Student: The target is an enoyl-CoA hydratase-related protein from Pseudomonadota.

Target sequence: MRRGALTSCPRRDPCCHTAIISGESARFGQPGLAVGTIPGLGGTQRLPRWIGRMRALDGCLRARIVSAREAQDAGLVTQVVADENVVPHAIAYAQEVAAYSLPAPILLKEAINRTAEMPLSVGLDFETRLFYSTSAFEDRREGMAAFLEKRAPVFRHA

Starting minibinder: MRVRRRVELEGVEAEEVEPEDVEEVLREFGLSADDIPENAAIVDFDEDGAYLFIFTDERVYVIPPR

Folding the sequences together gives this model.
């Protein structure tokens, strides 16, 4: 059984994964101490930022392999579903987000992912600049018009 | 270079990654084989659209943007 650490940093800038959908049988861990070492692929830095210092220490110091549900409770995975539902659920998740105007989710992801990289005051300024950049999007105008007219918007992703 | 078969998953066209190519394919997207639990999916987005990585106990599948 393969266990997933999910703490390696993908090179797709600026952010790691948007969502992780896990089956009930999946297992997660950072078991470096079990073989006389520590996590070497960024686990000691990313994991406490994702699940908090105390949970990260417990998981690493005891070389824990945790269930998918414990990982979800800790904030490591987005959602746990039955194993046979992982694929259809992940597809539905992607379709739901893609139904919004994609430039906006991309900026949202960047804003959230940058919280680990900057002080709060700088991050709030960054968020504000990203927010105002959306005023140039055609879909921002459609979204506001649809809201005021109490109808579903029709996005063209621009 | 990479050898990927096209398959259908839940009505969506996916690309099956051959076991010998898994590490290289994951690296293109900034992932490592050491990060891969069985029975999980990773959802992400970029300017090209949504993409999915699906990890099973036997194979890895990629659903590319649009």
């Amino acid at each position: 059984m393969r266990r997933g650490a999910l703490t390696s940093c993908p090179r797709r800038d600026p952010c790691c994964h948007t969502a992780i959908i896990s089956g009930e049988s999946a297992r997660f861990g950072q078991p470096g101490l079990a073989v006389g070492t520590i996590p070497g692929l960024g686990g000691t830095q990313r994991l406490p930022r994702w699940i908090g210092r105390m949970r990260a220490l417990d998981g690493c110091l005891r070389a824990r392999i945790v269930s998918a549900r414990e990982a979800q409770d800790a904030g490591l995975v987005t959602q746990v579903v039955a194993d046979e539902n992982v694929v259809p659920h992940a597809i539905a998740y992607a379709q739901e987000v893609a139904a919004y105007s994609l430039p906006a989710p991309i900026l949202l992801k960047e804003a959230i992912n940058r919280t680990a990289e900057m002080p709060l005051s700088v991050g709030l300024d960054f968020e504000t600049r990203l927010f105002y950049s959306t005023s140039a999007f055609e879909d921002r105008r459609e979204g506001m018009a649809a809201f005021l007219e109490k109808r579903a918007p029709v996005f063209r992703h621009a | 270079m990479r050898v990927r078969r096209r398959v259908e998953l839940e009505g969506v066209e996916a690309e099956e990654v051959e076991p010998e190519d898994v590490e290289e394919v994951l690296r293109e997207f900034g992932l490592s084989a050491d990060d891969i639990p069985e029975n999980a999916a990773i959802v992400d987005f970029d300017e090209d659209g949504a993409y999915l990585f699906i990890f099973t106990d036997e194979r890895v599948y990629v659903i590319p943007p649009r």

Tutor: Every structure and binding outcome here is a prediction from a computed binder-target complex, not a measurement.

Student: The first step is I42V/F45L, in the binder's third strand. Ile42 rests against target His17, while Phe45 touches target Thr18 and Val97 and makes a backbone hydrogen bond to Lys109. What happens?

Tutor: Predicted binding is stronger, and this becomes the reference for further edits. Val42 keeps the His17 contact. Leu45 retains the Lys109 bond, adds a backbone bond to Thr18 and nestles against target Pro105 and Ile106. Leucine may suit that nonpolar patch, though neither edit is tested alone.

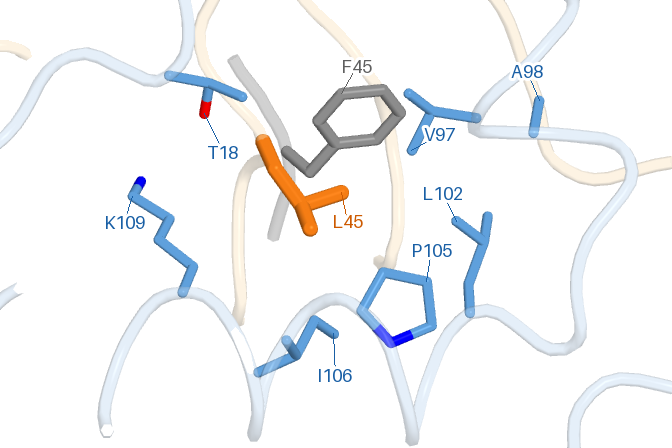
F45L near target Thr18, Pro105, Ile106 and Lys109, with the old side chain gray, the new one orange and target residues blue. Dashes in these pictures mark polar contacts in a single prediction; a bond that most other predictions lack is treated as absent in the text.

Student: What about D48R/L52A? Binder loop residue Asp48 has no steady contact, and Leu52, in the fourth strand, covers target Ala94, Val97 and Ala98.

Tutor: Predicted binding is about the same, so the reference stays. Arg48 grazes target Leu102, and Ala52 only brushes Ala90. Binder Val43 and Ile54 pick up target Ala94 and Val87 respectively, perhaps offsetting the lost packing.

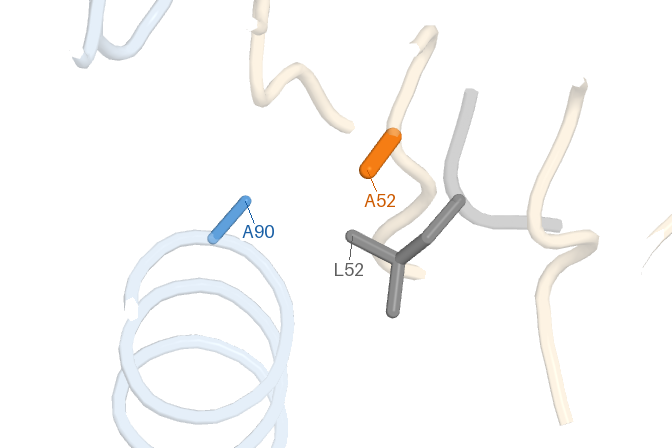
L52A beside target Ala90, with the old binder laid onto the new pose.

Student: A40L/D44H changes the third strand. Ala40 lightly touches target residues including Ser22 and Phe28, and Asp44 forms a salt bridge with target Lys109.

Tutor: The pair is predicted to weaken binding and is dropped. Leu40 meets target Ile20, Ser22 and Phe28, while His44 contacts Cys9 and Cys16, hydrogen bonding to the latter's backbone. The binder shifts, possibly to accommodate the leucine, and the salt bridge is gone.

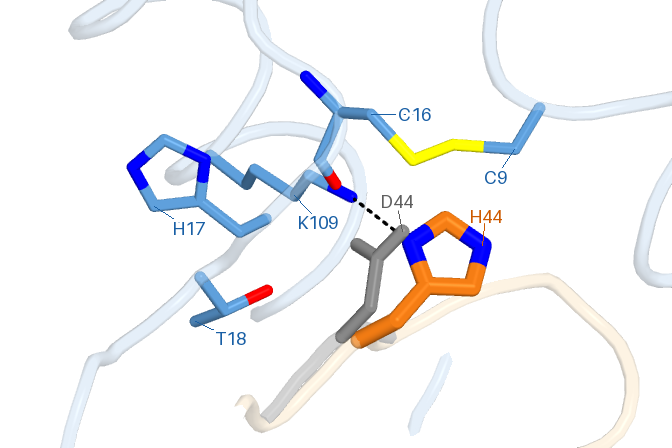
D44H among target Cys9, Cys16 and Lys109.

Student: And P37R/A40D? Besides the lightly engaged Ala40, it replaces a loop proline lying against target Gly4, Leu6 and Phe28.

Tutor: This design is predicted to bind more weakly, so it is set aside. In a shifted pose, both new residues touch Phe28 and Asp40 hydrogen bonds to target Ser22. Losing proline's broader packing could hurt, as could placing charges against a nonpolar ring.

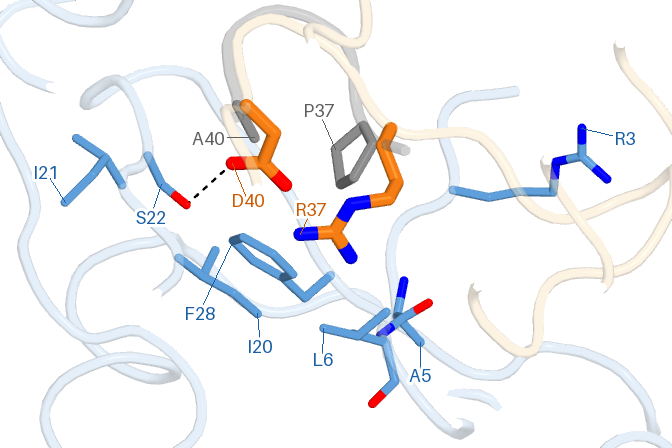
P37R/A40D near target Leu6, Ser22 and Phe28.

Student: P37D/D57Y replaces that same proline along with Asp57, a loop residue salt-bridged to target Arg2.

Tutor: Predicted binding is weaker, and the reference holds. The binder moves, Asp37 only skims target Arg27, and Tyr57 finds no steady partner. Packing and a charge pair are both surrendered, which probably explains the decline.

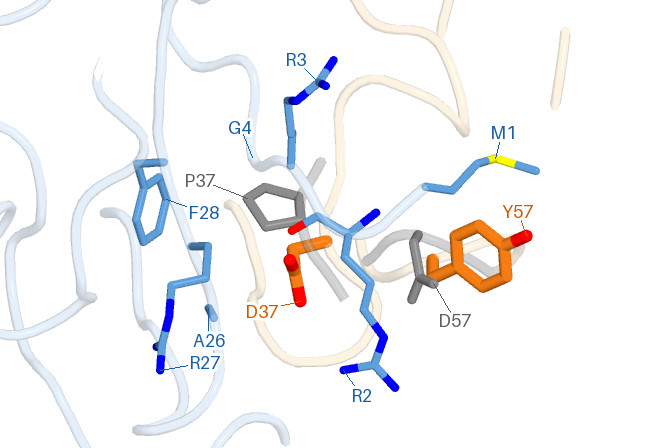
P37D/D57Y with target Arg2, Arg27 and Phe28.

Student: How does L31V/E47L fare? Both sit in loops, Leu31 against target His17, and Glu47 against target Ile106 and near the like-charged Asp13.

Tutor: It leaves predicted binding essentially unchanged and is not kept. Val31 just reaches target Ser8, while Leu47 lies against Ile106 and Lys109. Relief of charge repulsion may balance the lost His17 contact.

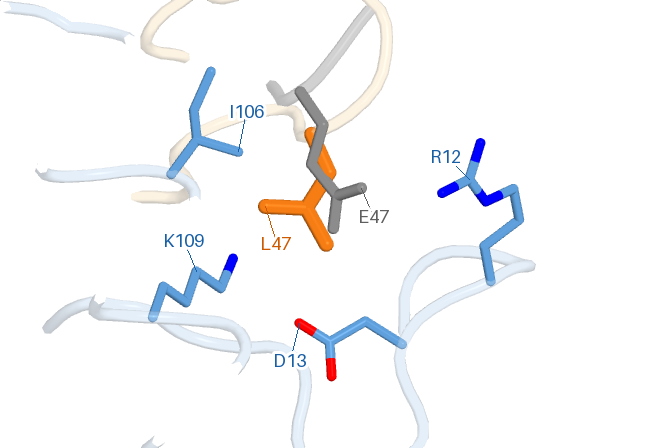
E47L near target Asp13, Ile106 and Lys109.

Student: Next is N39S/D44A, in the third strand. Asn39 hydrogen bonds to target Gly23 and Ser25 and touches Asp83, while Asp44 pairs with target Lys109.

Tutor: Binding is predicted to stay about level, and the reference is unchanged. The pose shifts, but Ser39 preserves both hydrogen bonds. Ala44 makes only glancing contact with target Cys16, His17 and Thr18, suggesting that the salt bridge is dispensable.

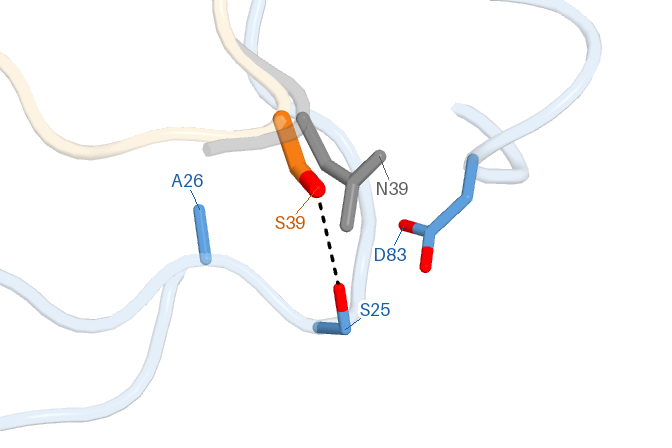
N39S beside target Ser25, Ala26 and Asp83.

Student: V42W/D44M puts larger residues on that strand, where Val42 touches target His17 and Asp44 has its salt bridge.

Tutor: These edits are predicted to impair binding and are discarded. Trp42 spans target His17 and Ile20, and Met44 meets Cys16, with the binder displaced. Since the previous step tolerates losing the bridge, added bulk seems the likelier problem.

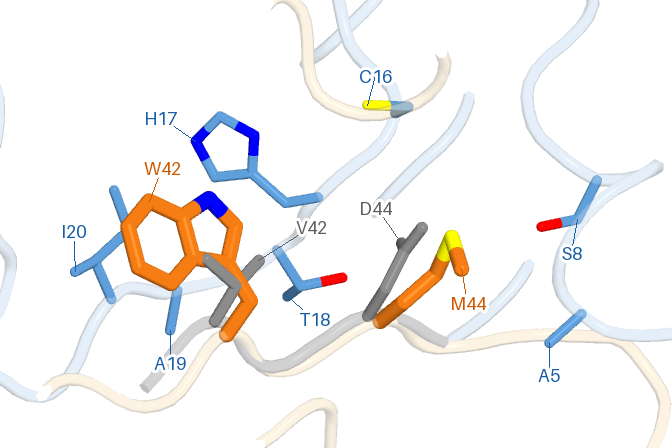
V42W/D44M with target Cys16, His17 and Ile20.

Student: What of V42I/F55R? It restores isoleucine beside target His17 and replaces Phe55, a fourth-strand residue without steady target contact.

Tutor: The design is predicted to bind more tightly and becomes the reference. Ile42 still touches His17, Arg55 lies against target Arg2, and binder Ile54 gains target Val87. The extra packing may outweigh repulsion between the arginines, but the contacts give no clear explanation.

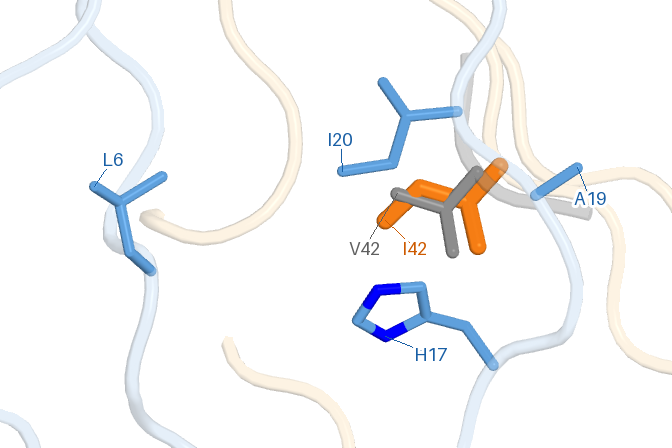
V42I near target His17, Ala19 and Ile20.

Student: Then comes V22E/A50V. Val22, in the binder's helix, has no steady partner, and Ala50, in the fourth strand, touches target Ala94.

Tutor: Together they are predicted to strengthen binding, and both carry forward in the new reference. Val50 covers target Ala94, Val97 and Ala98, whereas Glu22 hardly reaches Arg2. Fuller nonpolar packing on the target helix is a plausible reason, although the glutamate may contribute.

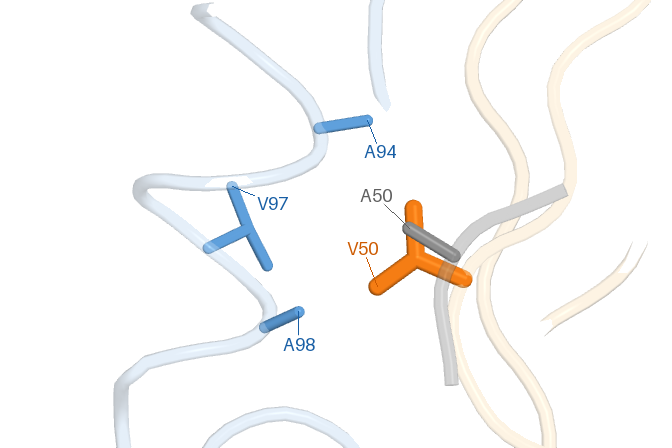
A50V against target Ala94, Val97 and Ala98.

Student: I36Q/V50M exchanges that valine on the target helix, plus Ile36, a loop residue grazing target Arg2.

Tutor: Predicted binding is much weaker, so neither edit stays. Gln36 still grazes Arg2, and Met50 keeps target Ala94 and Val97 but loses Ala98. A long, flexible side chain may fit poorly here, though the contact changes look small for so large a drop.

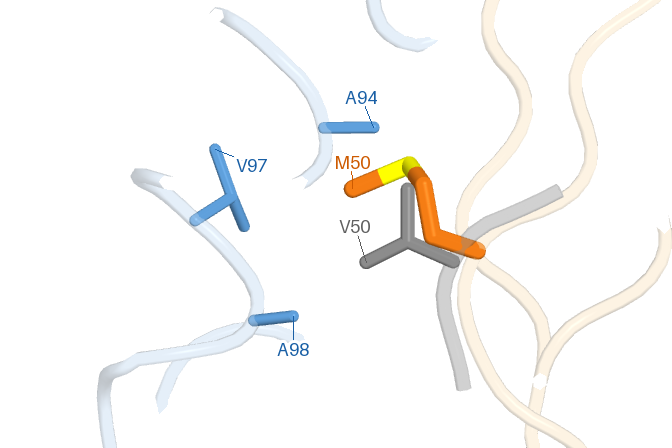
V50M against target Ala94, Val97 and Ala98.

Student: What does A40L/L45V do? In the third strand, Ala40 brushes target Ile21, Ser22 and Val86, and Leu45 presses on target Pro105, Ile106 and Lys109.

Tutor: It is predicted to impair binding, leaving the reference in place. Leu40 reaches target Leu6, Ile20, Ser22 and Phe28, but Val45 holds only Lys109. Binder Asp34 and Glu38 also lose backbone bonds to the target. Valine may be too short, or Leu40 may disturb the neighboring loop.

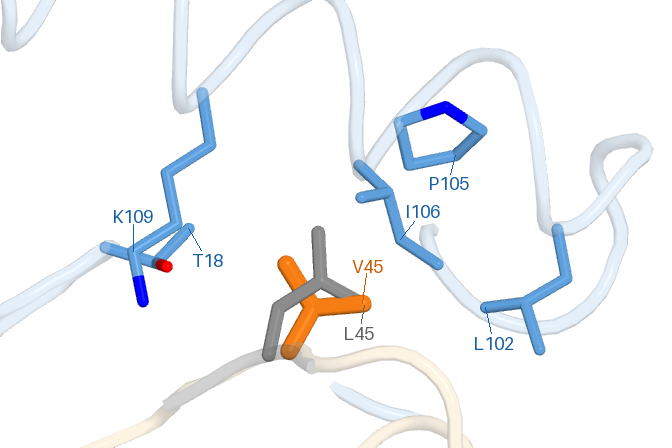
L45V near target Pro105, Ile106 and Lys109.

Student: In I42L/I63G, Ile42 starts against target His17, and Ile63, in the fifth strand, against target Ile91.

Tutor: The variant is predicted to bind more weakly and is dropped. Leu42 switches to target Ile20, and Gly63 has no steady contact. Glycine removes a nonpolar side chain and tends to loosen strands, so it is a reasonable suspect, though not an isolated one.

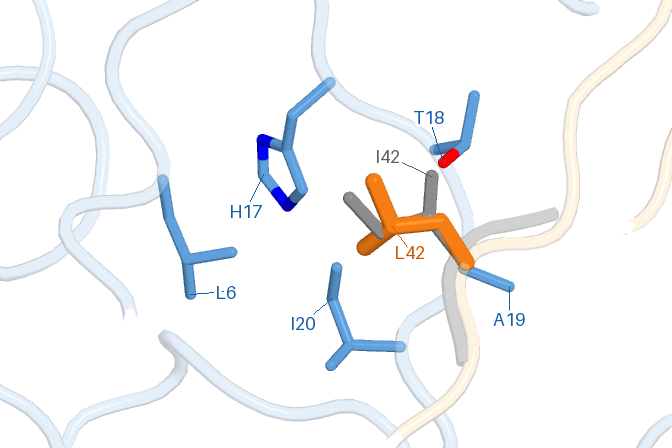
I42L near target His17 and Ile20.

Student: How about D34P/E38Q? These loop residues make backbone hydrogen bonds, Asp34 with target Ala5 and Glu38 with target Arg2. Asp34 also forms a salt bridge with Arg2.

Tutor: Weaker binding is predicted, and the reference stands. Pro34 has no lasting contact, and Gln38 merely brushes target Ala26. Proline lacks both the charge and a backbone NH, and the edited loop probably loses its hold on the target's N-terminal segment.

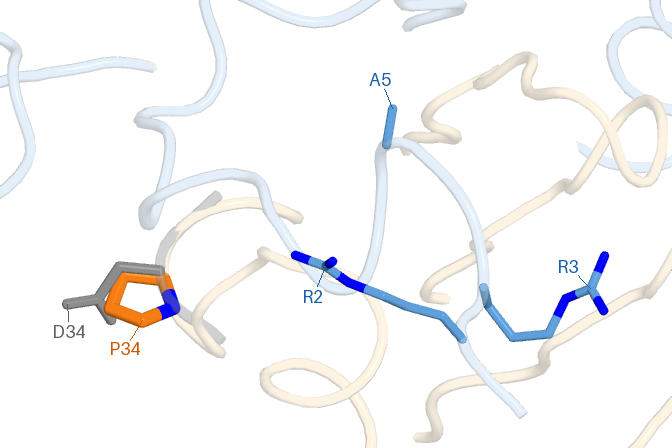
D34P beside target Arg2, Arg3 and Ala5.

Student: D48S/T56V alters two marginal contacts, loop Asp48 with target Leu102 and fourth-strand Thr56 with target Val87.

Tutor: Predicted binding hardly changes, so the edits are not adopted. Ser48 remains marginal, while Val56 settles against Val87. That extra contact apparently adds little, perhaps because other binder residues already cover Val87.

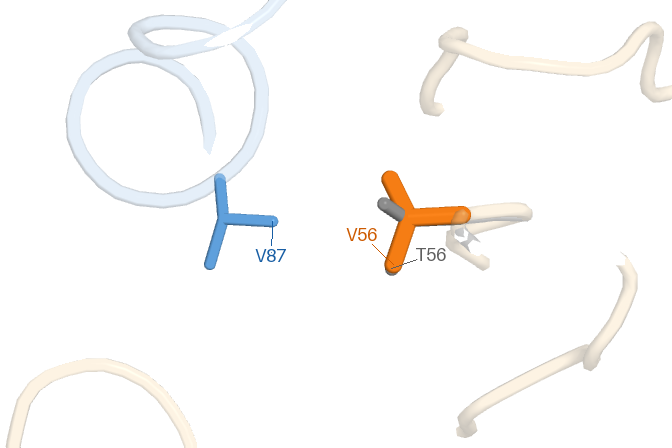
T56V beside target Val87.

Student: And L31V/D35Y, in the loop after the helix? Leu31 skims target Pro10 and His17, while Asp35 touches and hydrogen bonds to target Ser8.

Tutor: This pair is predicted to weaken binding and is left behind. Neither new residue holds a target contact, and binder Asp34 loses its links to Arg2 and Ala5. Since L31V is tolerated in an earlier combination, suspicion leans toward the bulky tyrosine.

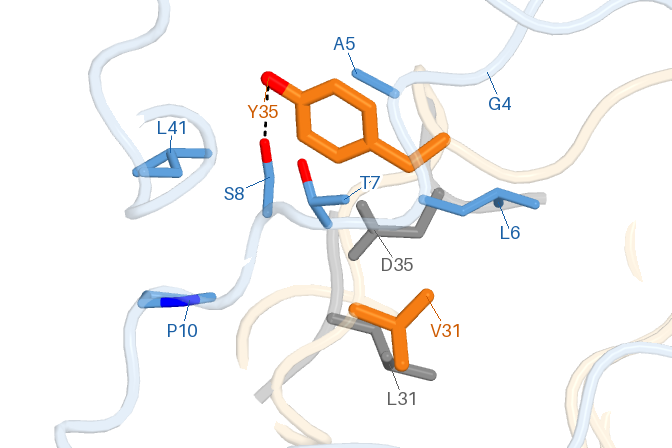
L31V/D35Y near target Ala5, Ser8 and Pro10.

Student: A41S/I54V edits two strands. Ala41 pairs its backbone with target Ile21, and Ile54 leans on target Val87.

Tutor: Predicted binding is weaker, and the reference is retained. Ser41 preserves the backbone bond, but Val54 scarcely reaches Val87. The shorter side chain may cost useful packing, although serine's polarity could also matter.

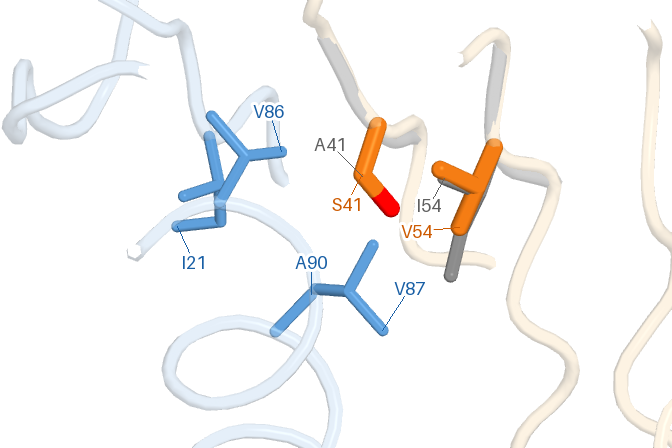
A41S/I54V with target Ile21 and Val87.

Student: What happens with F29W/I54K? Phe29, in the helix, lightly touches target Pro10 and Arg11, and Ile54 rests on target Val87.

Tutor: The design is predicted to bind far more weakly and is rejected. Trp29 grazes target Arg11, His17 and Lys109. Lys54 still touches Val87, but binder Leu9 and Glu10 move from Val87 to target Ile91. A charge on this nonpolar patch is a likely cost, though tryptophan may share the blame.

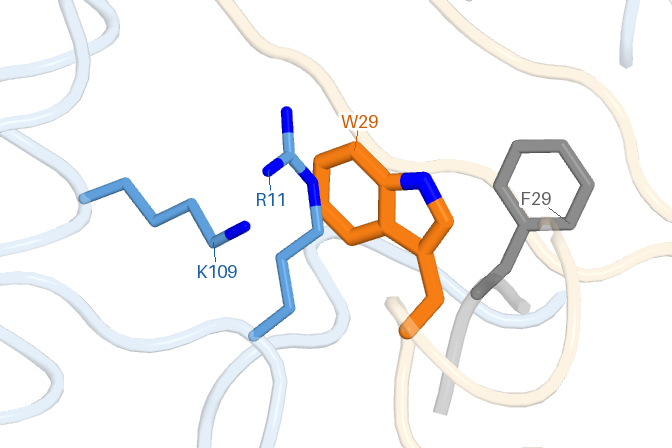
F29W near target Arg11 and Lys109.

Student: Which design is best overall?

Tutor: The reference carrying V22E/F45L/A50V/F55R, with position 42 back to isoleucine. It is predicted to bind far more tightly than the starting design, and its interface is modeled with confidence.

Final sequence: MRVRRRVELEGVEAEEVEPEDEEEVLREFGLSADDIPENAAIVDLDEDGVYLFIRTDERVYVIPPR

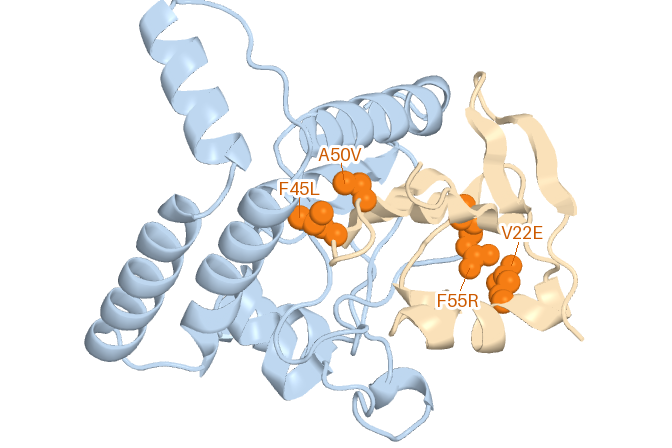
The final complex, with the target pale blue, the binder pale orange and side chains that differ from the start as orange spheres.

Student: So what does this target want from a binder?

Tutor: The predictions favor a strand that pairs backbones with the target, through binder Asn39, Ala41 and Val43 against target Gly23, Ile21, Ala19 and Thr18. Around it they favor well-sized aliphatic side chains: binder Leu45 on target Pro105 and Ile106, Val50 on Ala94, Val97 and Ala98, Ile54 on Val87, Ile63 on Ile91, and Ile42 on His17. They also favor keeping binder Asp34, Asp35, Pro37 and Glu38, whose loop holds the target's N-terminal segment through charge, hydrogen bonds and packing.

Binder positions 39, 47, 48, 52 and 56 look more forgiving. Judging from paired edits, the things to avoid are bulk at 40, 42 and 44, methionine at 50, charge at 37, 40 or 54, and shorter side chains at 45, 54 or 63.